# Tuning a nanobody against a YlxR domain-containing protein

A glutamate stood out on the target's helical binding site, a negative charge beside a patch of valine, isoleucine and proline side chains. The target was a YlxR domain-containing protein from Mycobacteriales, and the binder was a nanobody. All structures and outcomes here were computed, and none was measured.

Target sequence: MIQRKPSAMAHGRPDIPCGPVRTCVGCRKRELAVELLRVVAESTGNGNYAVIVDTARGLPGRGAWLHPVPQCVQQAIRRRAFTRALRITGSPDISAVVEHIGGLDVPGPPSNRTGSKEHEHTVKSR

Starting nanobody: QVQLVESGGGLVQVGGSLRLSCVVSGSTFDILLLGWYRQAPGKRREMVADILFDGTTRYAGSVKGRFTISRDNAKKTSYLQMNNVKPEDTGVYYCRLASYGSYWGQGTQVTVSS

Computed backbone of the complex, before any changes:
């Protein structure tokens, strides 16, 4: 009863997207997923969250999508779109998203160890 | 074109206070993140504090409770209030901007003496 004949993807429609389409939580425009950044929420304890970047698109959980440009990050922040899209509460730490877009150093193997170099007692991500 | 100019560095006694300022010029876009990093001789540059457009802040554990970052979006300026400074706070302090790319200032020397 529900399934009507689906509209054929007519060969005369060259602007039909190829692949999954998602809505940017910043600008609200629809875009091919390959053009968007996927982010997910990560609990940091005590009811707090961070928004982390899922570059490989393999992290579990609910995702949100946005253009990897400052304008869309800014709009998502202003609209509190990350909390709404990720179904979390509070004011999550979105610094990782901003750092990704700004081209910051990606965390690698720790180059610091103990206090002989920096603060040895601070090798947290050890 | 985009330039970050730090000021306010200098000599300060242990337990004293200093306020660093960073003015961004030449940008026509809103700045998402302003931050402060520092580098002691022979060490890697490390994050001290940063602040997002919405006022959200982060601090390195070694400075939390002693340093306060703030920003004035209209003036495109960030401030780092350094209180109760310690010898390990000695280094060159760099202002950083992240938005359309990442930009750094020239650095301002902070020296903590006993």
């Amino acid at each position: 009863m529900i399934q009507r004949k689906p509209s054929a993807m007519a060969h005369g429609r060259p602007d039909i997207p190829c692949g999954p389409v998602r809505t940017c939580v910043g600008c609200r425009k629809r875009e091919l997923a390959v053009e968007l950044l996927r982010v997910v929420a990560e609990s940091t304890g005590n009811g707090n969250y961070a928004v982390i970047v899922d570059t490989a698109r393999g992290l579990p959980g609910r995702g949100a999508w946005l253009h990897p440009v400052p304008q869309c990050v800014q709009q998502a922040i202003r609209r509190r779109a990350f909390t709404r899209a990720l179904r979390i509460t509070g004011s999550p730490d979105i610094s990782a998203v901003v750092e990704h877009i700004g081209g910051l150093d990606v965390p690698g193997p720790p180059s610091n160890r103990t206090g002989s170099k920096e603060h040895e007692h601070t090798v947290k991500s050890r | 074109q985009v330039q970050l100019v730090e000021s306010g560095g200098g000599l300060v006694q242990v337990g004293g206070s200093l306020r660093l300022s960073c003015v961004v010029s030449g940008s026509t876009f809103d700045i998402l993140l302003l931050g402060w990093y520092r580098q002691a001789p022979g060490k890697r540059r490390e994050m001290v504090a940063d602040i997002l457009f919405d006022g959200t802040t982060r601090y390195a554990g070694s400075v939390k409770g002693r340093f306060t970052i703030s920003r004035d979006n209209a003036k495109k300026t960030s401030y780092l209030q350094m209180n109760n400074v310690k010898p390990e706070d000695t280094g060159v302090y760099y202002c950083r901007l992240a938005s359309y790319g990442s930009y750094w200032g020239q650095g301002t020397q902070v020296t903590v003496s006993s």

Numbering ran sequentially along each chain, without an antibody scheme. At the start, the binder's Leu32, Leu33 and Leu52 gathered around target Val98, while its Arg58 formed a salt bridge with that glutamate, target Glu99.

## Leu33→Tyr + Asp54→Asn

Leu33→Tyr + Asp54→Asn was predicted to diminish binding relative to the start. Leu33 in CDR1 had rested on target Val98, and Asp54 in CDR2 on target Ile77. The variant could not be placed reliably. Tyrosine may have been too bulky, though either mutation could have been responsible.

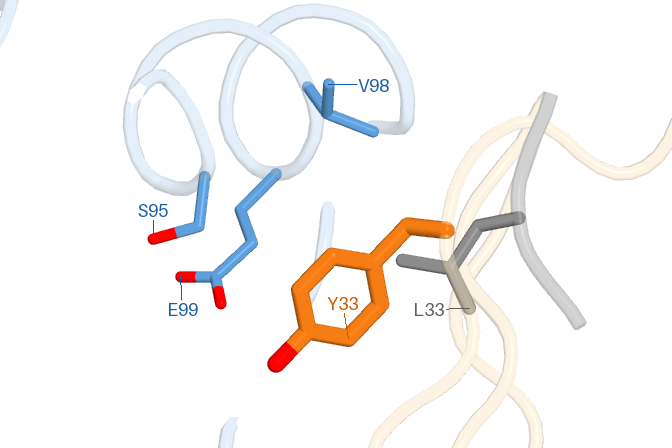
Leu33→Tyr, with the old side chain gray, the new one orange, and target Ser95, Val98 and Glu99 blue. The close-ups each come from a single predicted structure, whose polar contacts are dashed; only those that persist from model to model count as bonds in the text.

## Asp30→Gly

Asp30→Gly in CDR1 was predicted to diminish binding. The aspartate had only grazed target Gln74, yet no dependable complex emerged without it. That faint contact explained little; perhaps glycine loosened the loop.

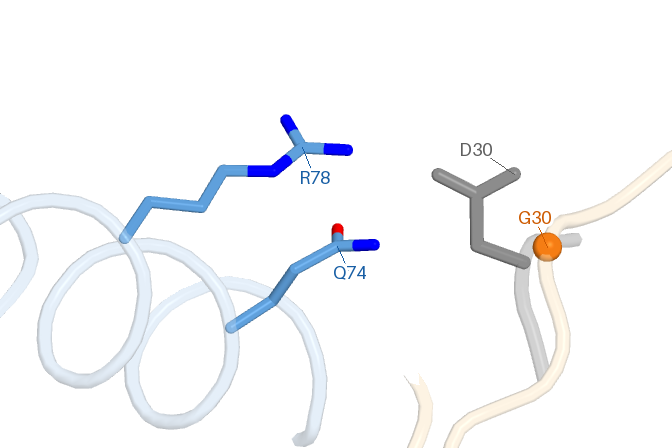
Asp30→Gly overlaid on the earlier pose, near target Gln74 and Arg78.

## Gly101→Leu

In CDR3, Gly101→Leu was predicted to diminish binding. The glycine had brushed target Gly102, and the variant's placement was uncertain. Leucine may have needed more room or restricted the loop's backbone.

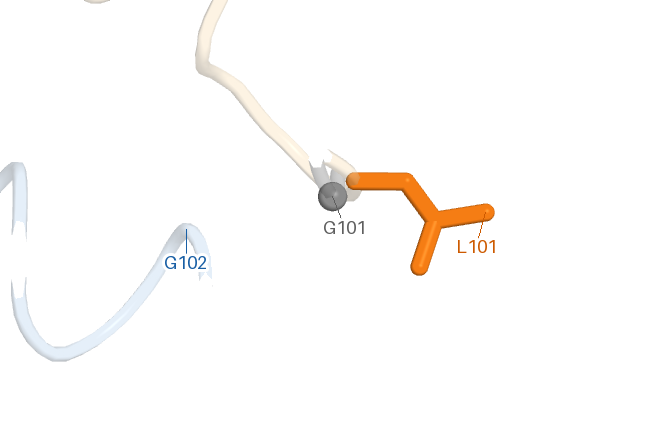
Gly101→Leu overlaid on the earlier pose, beside target Gly102.

## Asp54→Thr + Ser102→Thr

Asp54→Thr + Ser102→Thr was predicted to boost binding and became the running best. Thr54 kept the aspartate's contact with target Ile77. In CDR3, Ser102 had skimmed target Gly102 and Leu104, whereas Thr102 hydrogen-bonded to that glycine's backbone. The binder shifted, and its Leu32 left target Val73. Threonine's branching may have oriented the hydroxyl better, but neither mutation was tested alone.

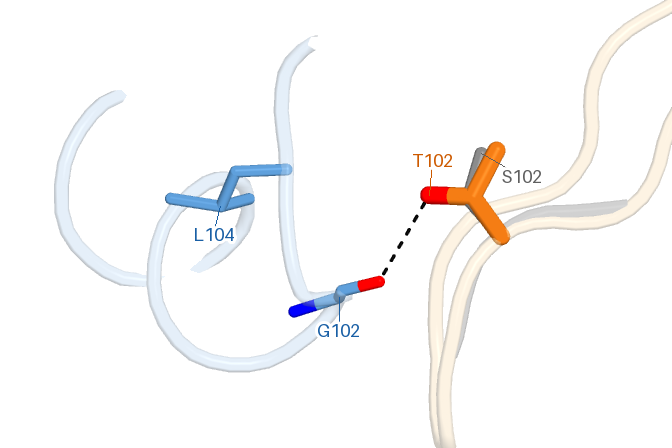
Ser102→Thr in the new pose, with target Gly102 and Leu104.

## Ser99→Arg

Ser99→Arg was predicted to diminish binding sharply. This CDR3 serine had lain lightly against target Pro70, Ile101 and Gly102. With arginine, no reliable arrangement was found, suggesting that a long, charged side chain fitted poorly against this largely nonpolar surface.

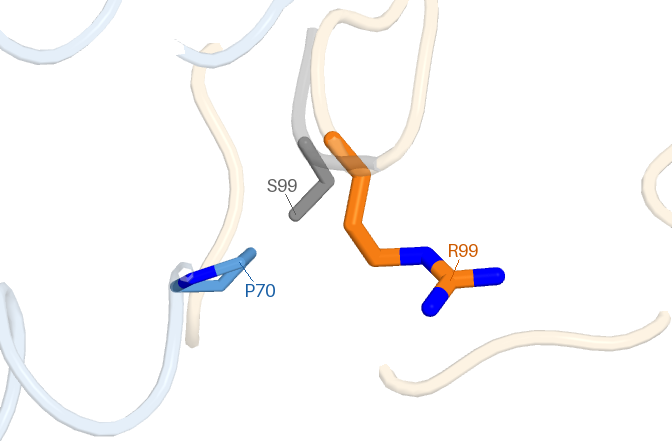
Ser99→Arg overlaid on the earlier pose, beside target Pro70.

## Phe29→Ser

Phe29→Ser in CDR1 was predicted to boost binding greatly and was carried forward. Neither residue held a steady target contact, but the binder moved. Its Asp30 traded target Gln74 for Pro70 and Gln71, hydrogen-bonding to the latter, and its Leu52 left target Val98. The benefit seemed indirect, perhaps because removing the ring let CDR1 settle differently.

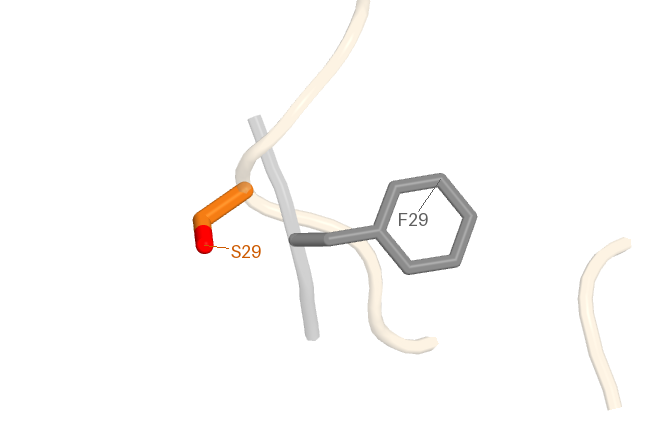
Phe29→Ser in the new pose, with no target residue near enough to draw.

## Asp50→Lys

The CDR2 charge reversal Asp50→Lys was predicted to diminish binding severely. Asp50 had sat near the like charge of target Glu99, so lysine looked complementary, yet the variant had no trustworthy placement. The contacts did not explain this. Repulsion from the binder's own Arg58 was one possibility.

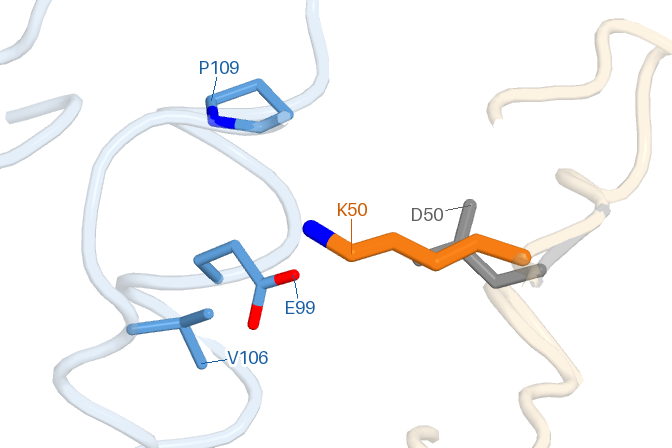
Asp50→Lys overlaid on the earlier pose, with target Glu99, Val106 and Pro109.

## Leu52→Gly

Leu52→Gly was predicted to diminish binding steeply. The CDR2 leucine had nestled against target Ile94 and Ser95, and without it the complex was poorly defined. Glycine probably removed useful packing while making the backbone more flexible.

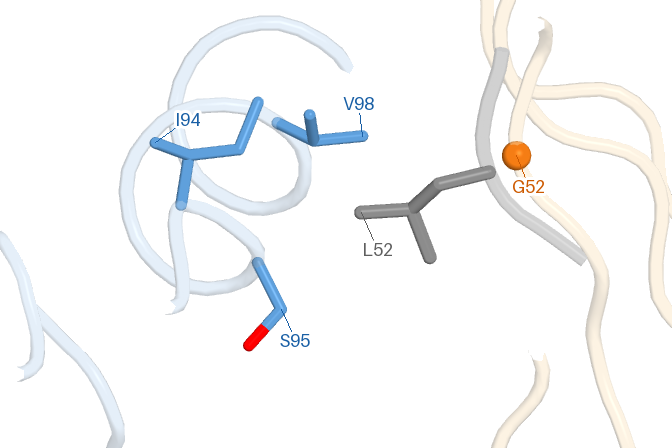
Leu52→Gly overlaid on the earlier pose, with target Ile94, Ser95 and Val98.

## Leu33→Phe

Leu33→Phe was predicted to diminish binding by a wide margin. Leucine had pressed against target Val98, which phenylalanine scarcely reached. As the binder shifted, its Asp30 lost the hydrogen bond to target Gln71, its Leu32 left target Gln74, and its Arg58 left target Ser95. An aromatic ring seemed the wrong shape here, consistent with the earlier tyrosine variant.

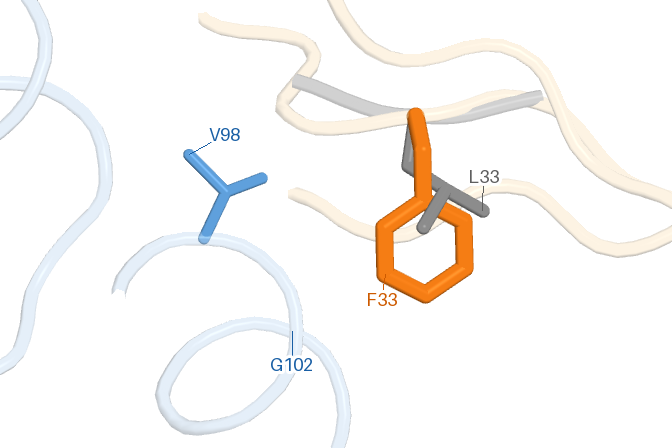
Leu33→Phe in the new pose, with target Val98 and Gly102.

## Tyr59→Phe + Ser99→Ile

Together, Tyr59→Phe + Ser99→Ile were predicted to diminish binding greatly. Tyr59 in CDR2 had made no lasting contact, while Ser99 had bordered target Pro70, Ile101 and Gly102. The variant gave no convincing complex. Crowding at binder position 99 would fit the arginine result, although the pair left the cause open.

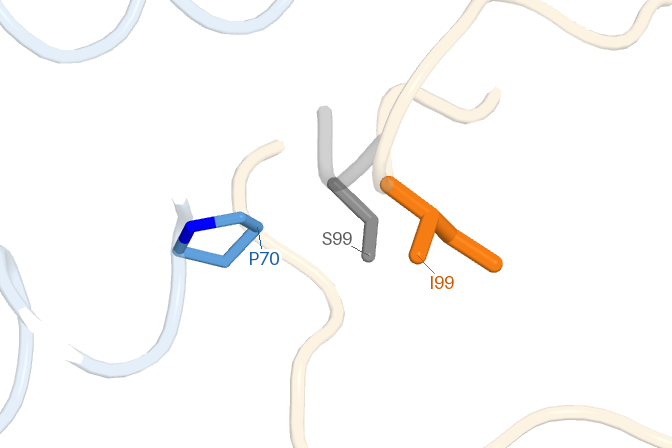
Ser99→Ile beside target Pro70.

## Leu32→Ser + Gly101→Met

Leu32→Ser + Gly101→Met was predicted to diminish binding sharply. Leu32 had spanned target Pro70, Gln74, Val98 and Ile101, and binder Gly101 had shared a backbone hydrogen bond with target Ile101. No reliable placement remained. Serine may have left the hydrophobic patch uncovered, methionine may have distorted CDR3, or both.

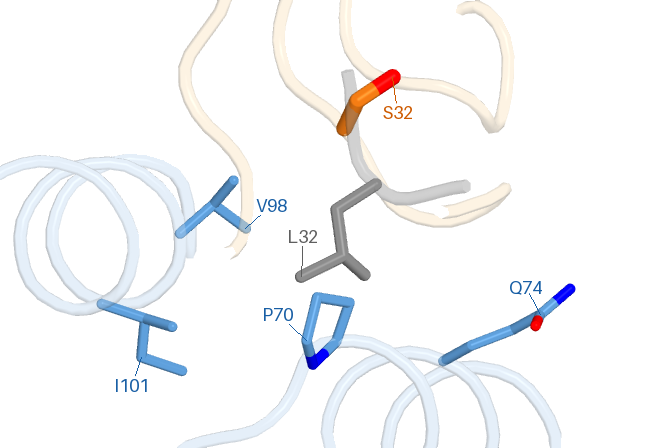
Leu32→Ser among target Pro70, Gln74, Val98 and Ile101.

## Ala98→Ile

Predicted to boost binding, Ala98→Ile joined the running best. The CDR3 alanine had hardly reached target Gly102, whereas isoleucine lay against target Val98, Glu99 and Gly102, apparently filling spare room along the helix.

The binder shifted, giving its Ser29 a backbone hydrogen bond to target Gln74 and returning its Leu32 to target Val73. In exchange, binder Asp30 stopped packing against target Gln71, and binder Gly101 lost its backbone bond with target Ile101.

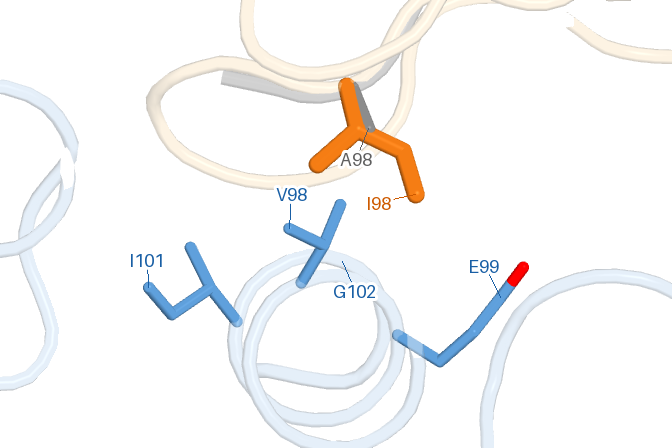
Ala98→Ile in the new pose, with target Val98, Glu99, Ile101 and Gly102.

## Ser29→Gly + Arg58→Glu

Ser29→Gly + Arg58→Glu was predicted to diminish binding severely. Gly29 lacked serine's backbone hydrogen bond to target Gln74, and Glu58 put a like charge beside target Glu99 in place of a salt bridge. The nanobody adopted a different pose. Repulsion was a plausible cause, but could not be separated from the CDR1 mutation.

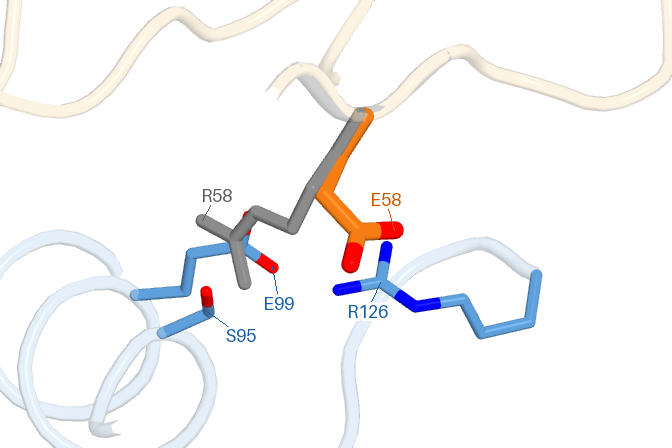
Arg58→Glu in the new pose, with target Ser95, Glu99 and Arg126.

## Ser99→Gly + Thr102→Ser

The CDR3 pair Ser99→Gly + Thr102→Ser was predicted to diminish binding. Gly99, like serine, only brushed target Pro70 and Ile101. Ser102 still touched target Gly102 but lacked both of threonine's hydrogen bonds to it. A shift brought binder Leu52 onto target Val98 and broke binder Ser29's bond to target Gln74. The missing bonds offered a likely explanation, without singling out either mutation.

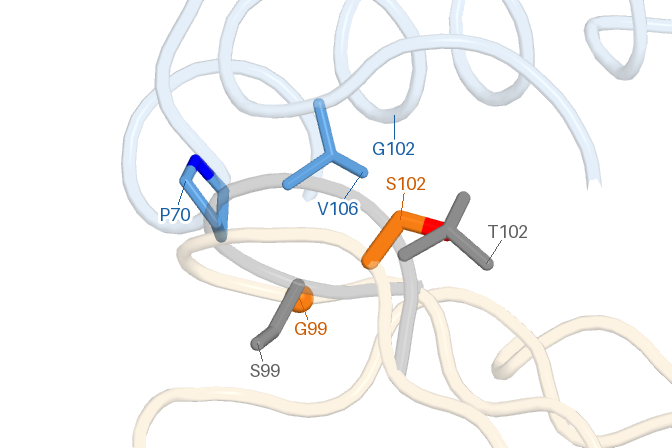
Ser99→Gly + Thr102→Ser in the new pose, with target Pro70, Gly102 and Val106.

## Arg96→Trp + Tyr100→Phe

Arg96→Trp + Tyr100→Phe, both in CDR3, was predicted to diminish binding. Arg96 had formed a salt bridge with target Glu99, while tryptophan found no steady partner. The ring at binder position 100 slid from target Val69 and Pro70 to Pro70 and Gln71. Binder Leu52 gained target Val98, but binder Thr102 lost its backbone-to-backbone bond with target Gly102. The lost polar contacts may have outweighed the new packing.

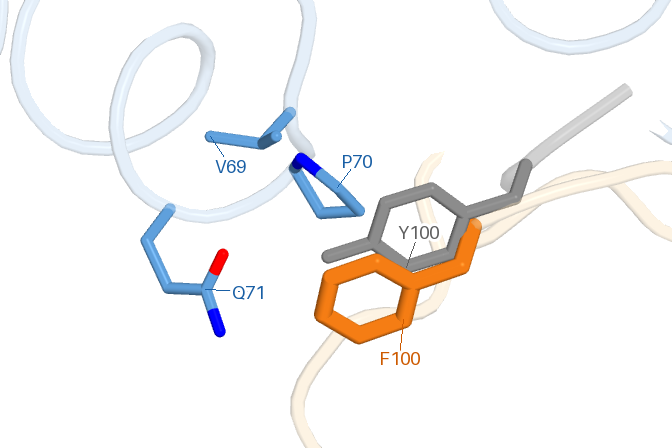
Tyr100→Phe with target Val69, Pro70 and Gln71.

## Leu52→Met

Leu52→Met was predicted to leave binding about unchanged, so leucine stayed. Leucine had contacted target Ser95, and methionine, in a shifted pose, also reached target Ile94 and Val98. The cost of ordering a more flexible side chain may have offset the wider contact.

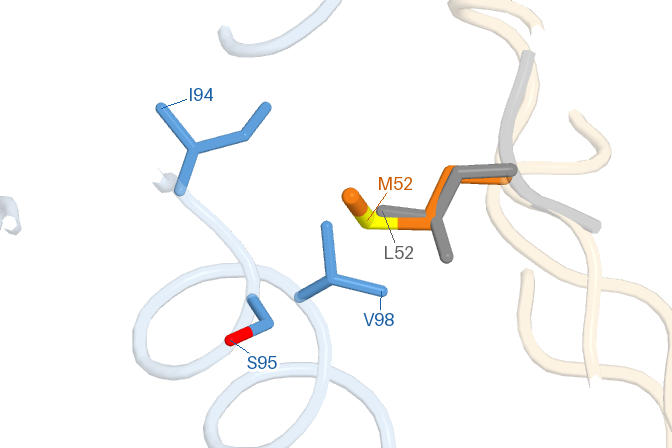
Leu52→Met with target Ile94, Ser95 and Val98.

## Ile98→Met

Ile98→Met was predicted to diminish binding greatly. Both side chains met target Val98, Glu99 and Gly102, but the binder moved. Its Ser29 lost the hydrogen bond to target Gln74, its Tyr100 left target Val69, and its Thr102 lost the backbone-to-backbone bond with target Gly102. Isoleucine's compact, branched shape may have held the wider interface in register.

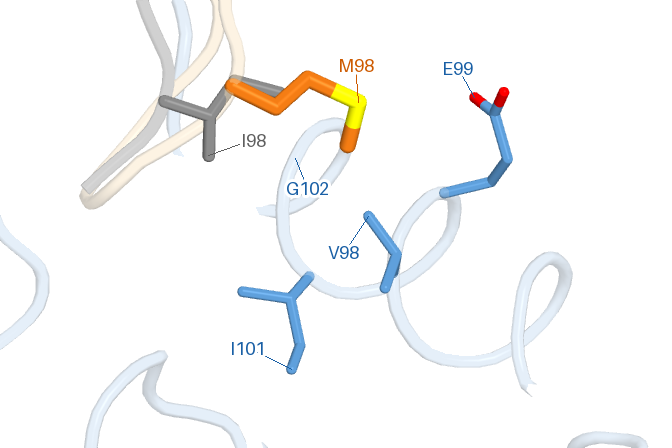
Ile98→Met with target Val98, Glu99, Ile101 and Gly102.

## The resulting design and the target's preferences

The overall best carried Phe29→Ser + Asp54→Thr + Ala98→Ile + Ser102→Thr. Together these were predicted to boost binding greatly over the start, with a confidently modelled interface.

Final nanobody: QVQLVESGGGLVQVGGSLRLSCVVSGSTSDILLLGWYRQAPGKRREMVADILFTGTTRYAGSVKGRFTISRDNAKKTSYLQMNNVKPEDTGVYYCRLISYGTYWGQGTQVTVSS

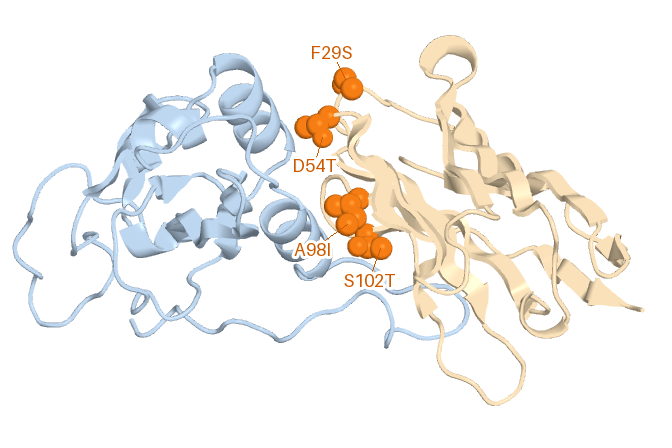
The final complex, with the target pale blue, the binder pale orange and the mutated side chains as orange spheres.

The predictions favored branched aliphatic side chains around target Val98, supplied by binder Leu32, Leu33 and Ile98. Binder position 52 accepted leucine or methionine. Aromatic rings flanked this core, with binder Phe53 against target Val73, Gln74, Ile77 and Ile94, and binder Tyr100 against target Val69 and Pro70.

Among polar residues, the favored design kept binder Arg58 and Arg96 paired with target Glu99, and binder Thr102 bonded to the backbone of target Gly102, though these positions were changed only in double variants. At binder position 29, serine was strongly preferred to phenylalanine.

On the binder, the predictions argued against aromatics at 33, glycine at 30 or 52, lysine at 50, methionine at 98, and large side chains at 99 or 101. Added bulk was favored where it appeared to fill a gap, and even there the side chain's shape mattered.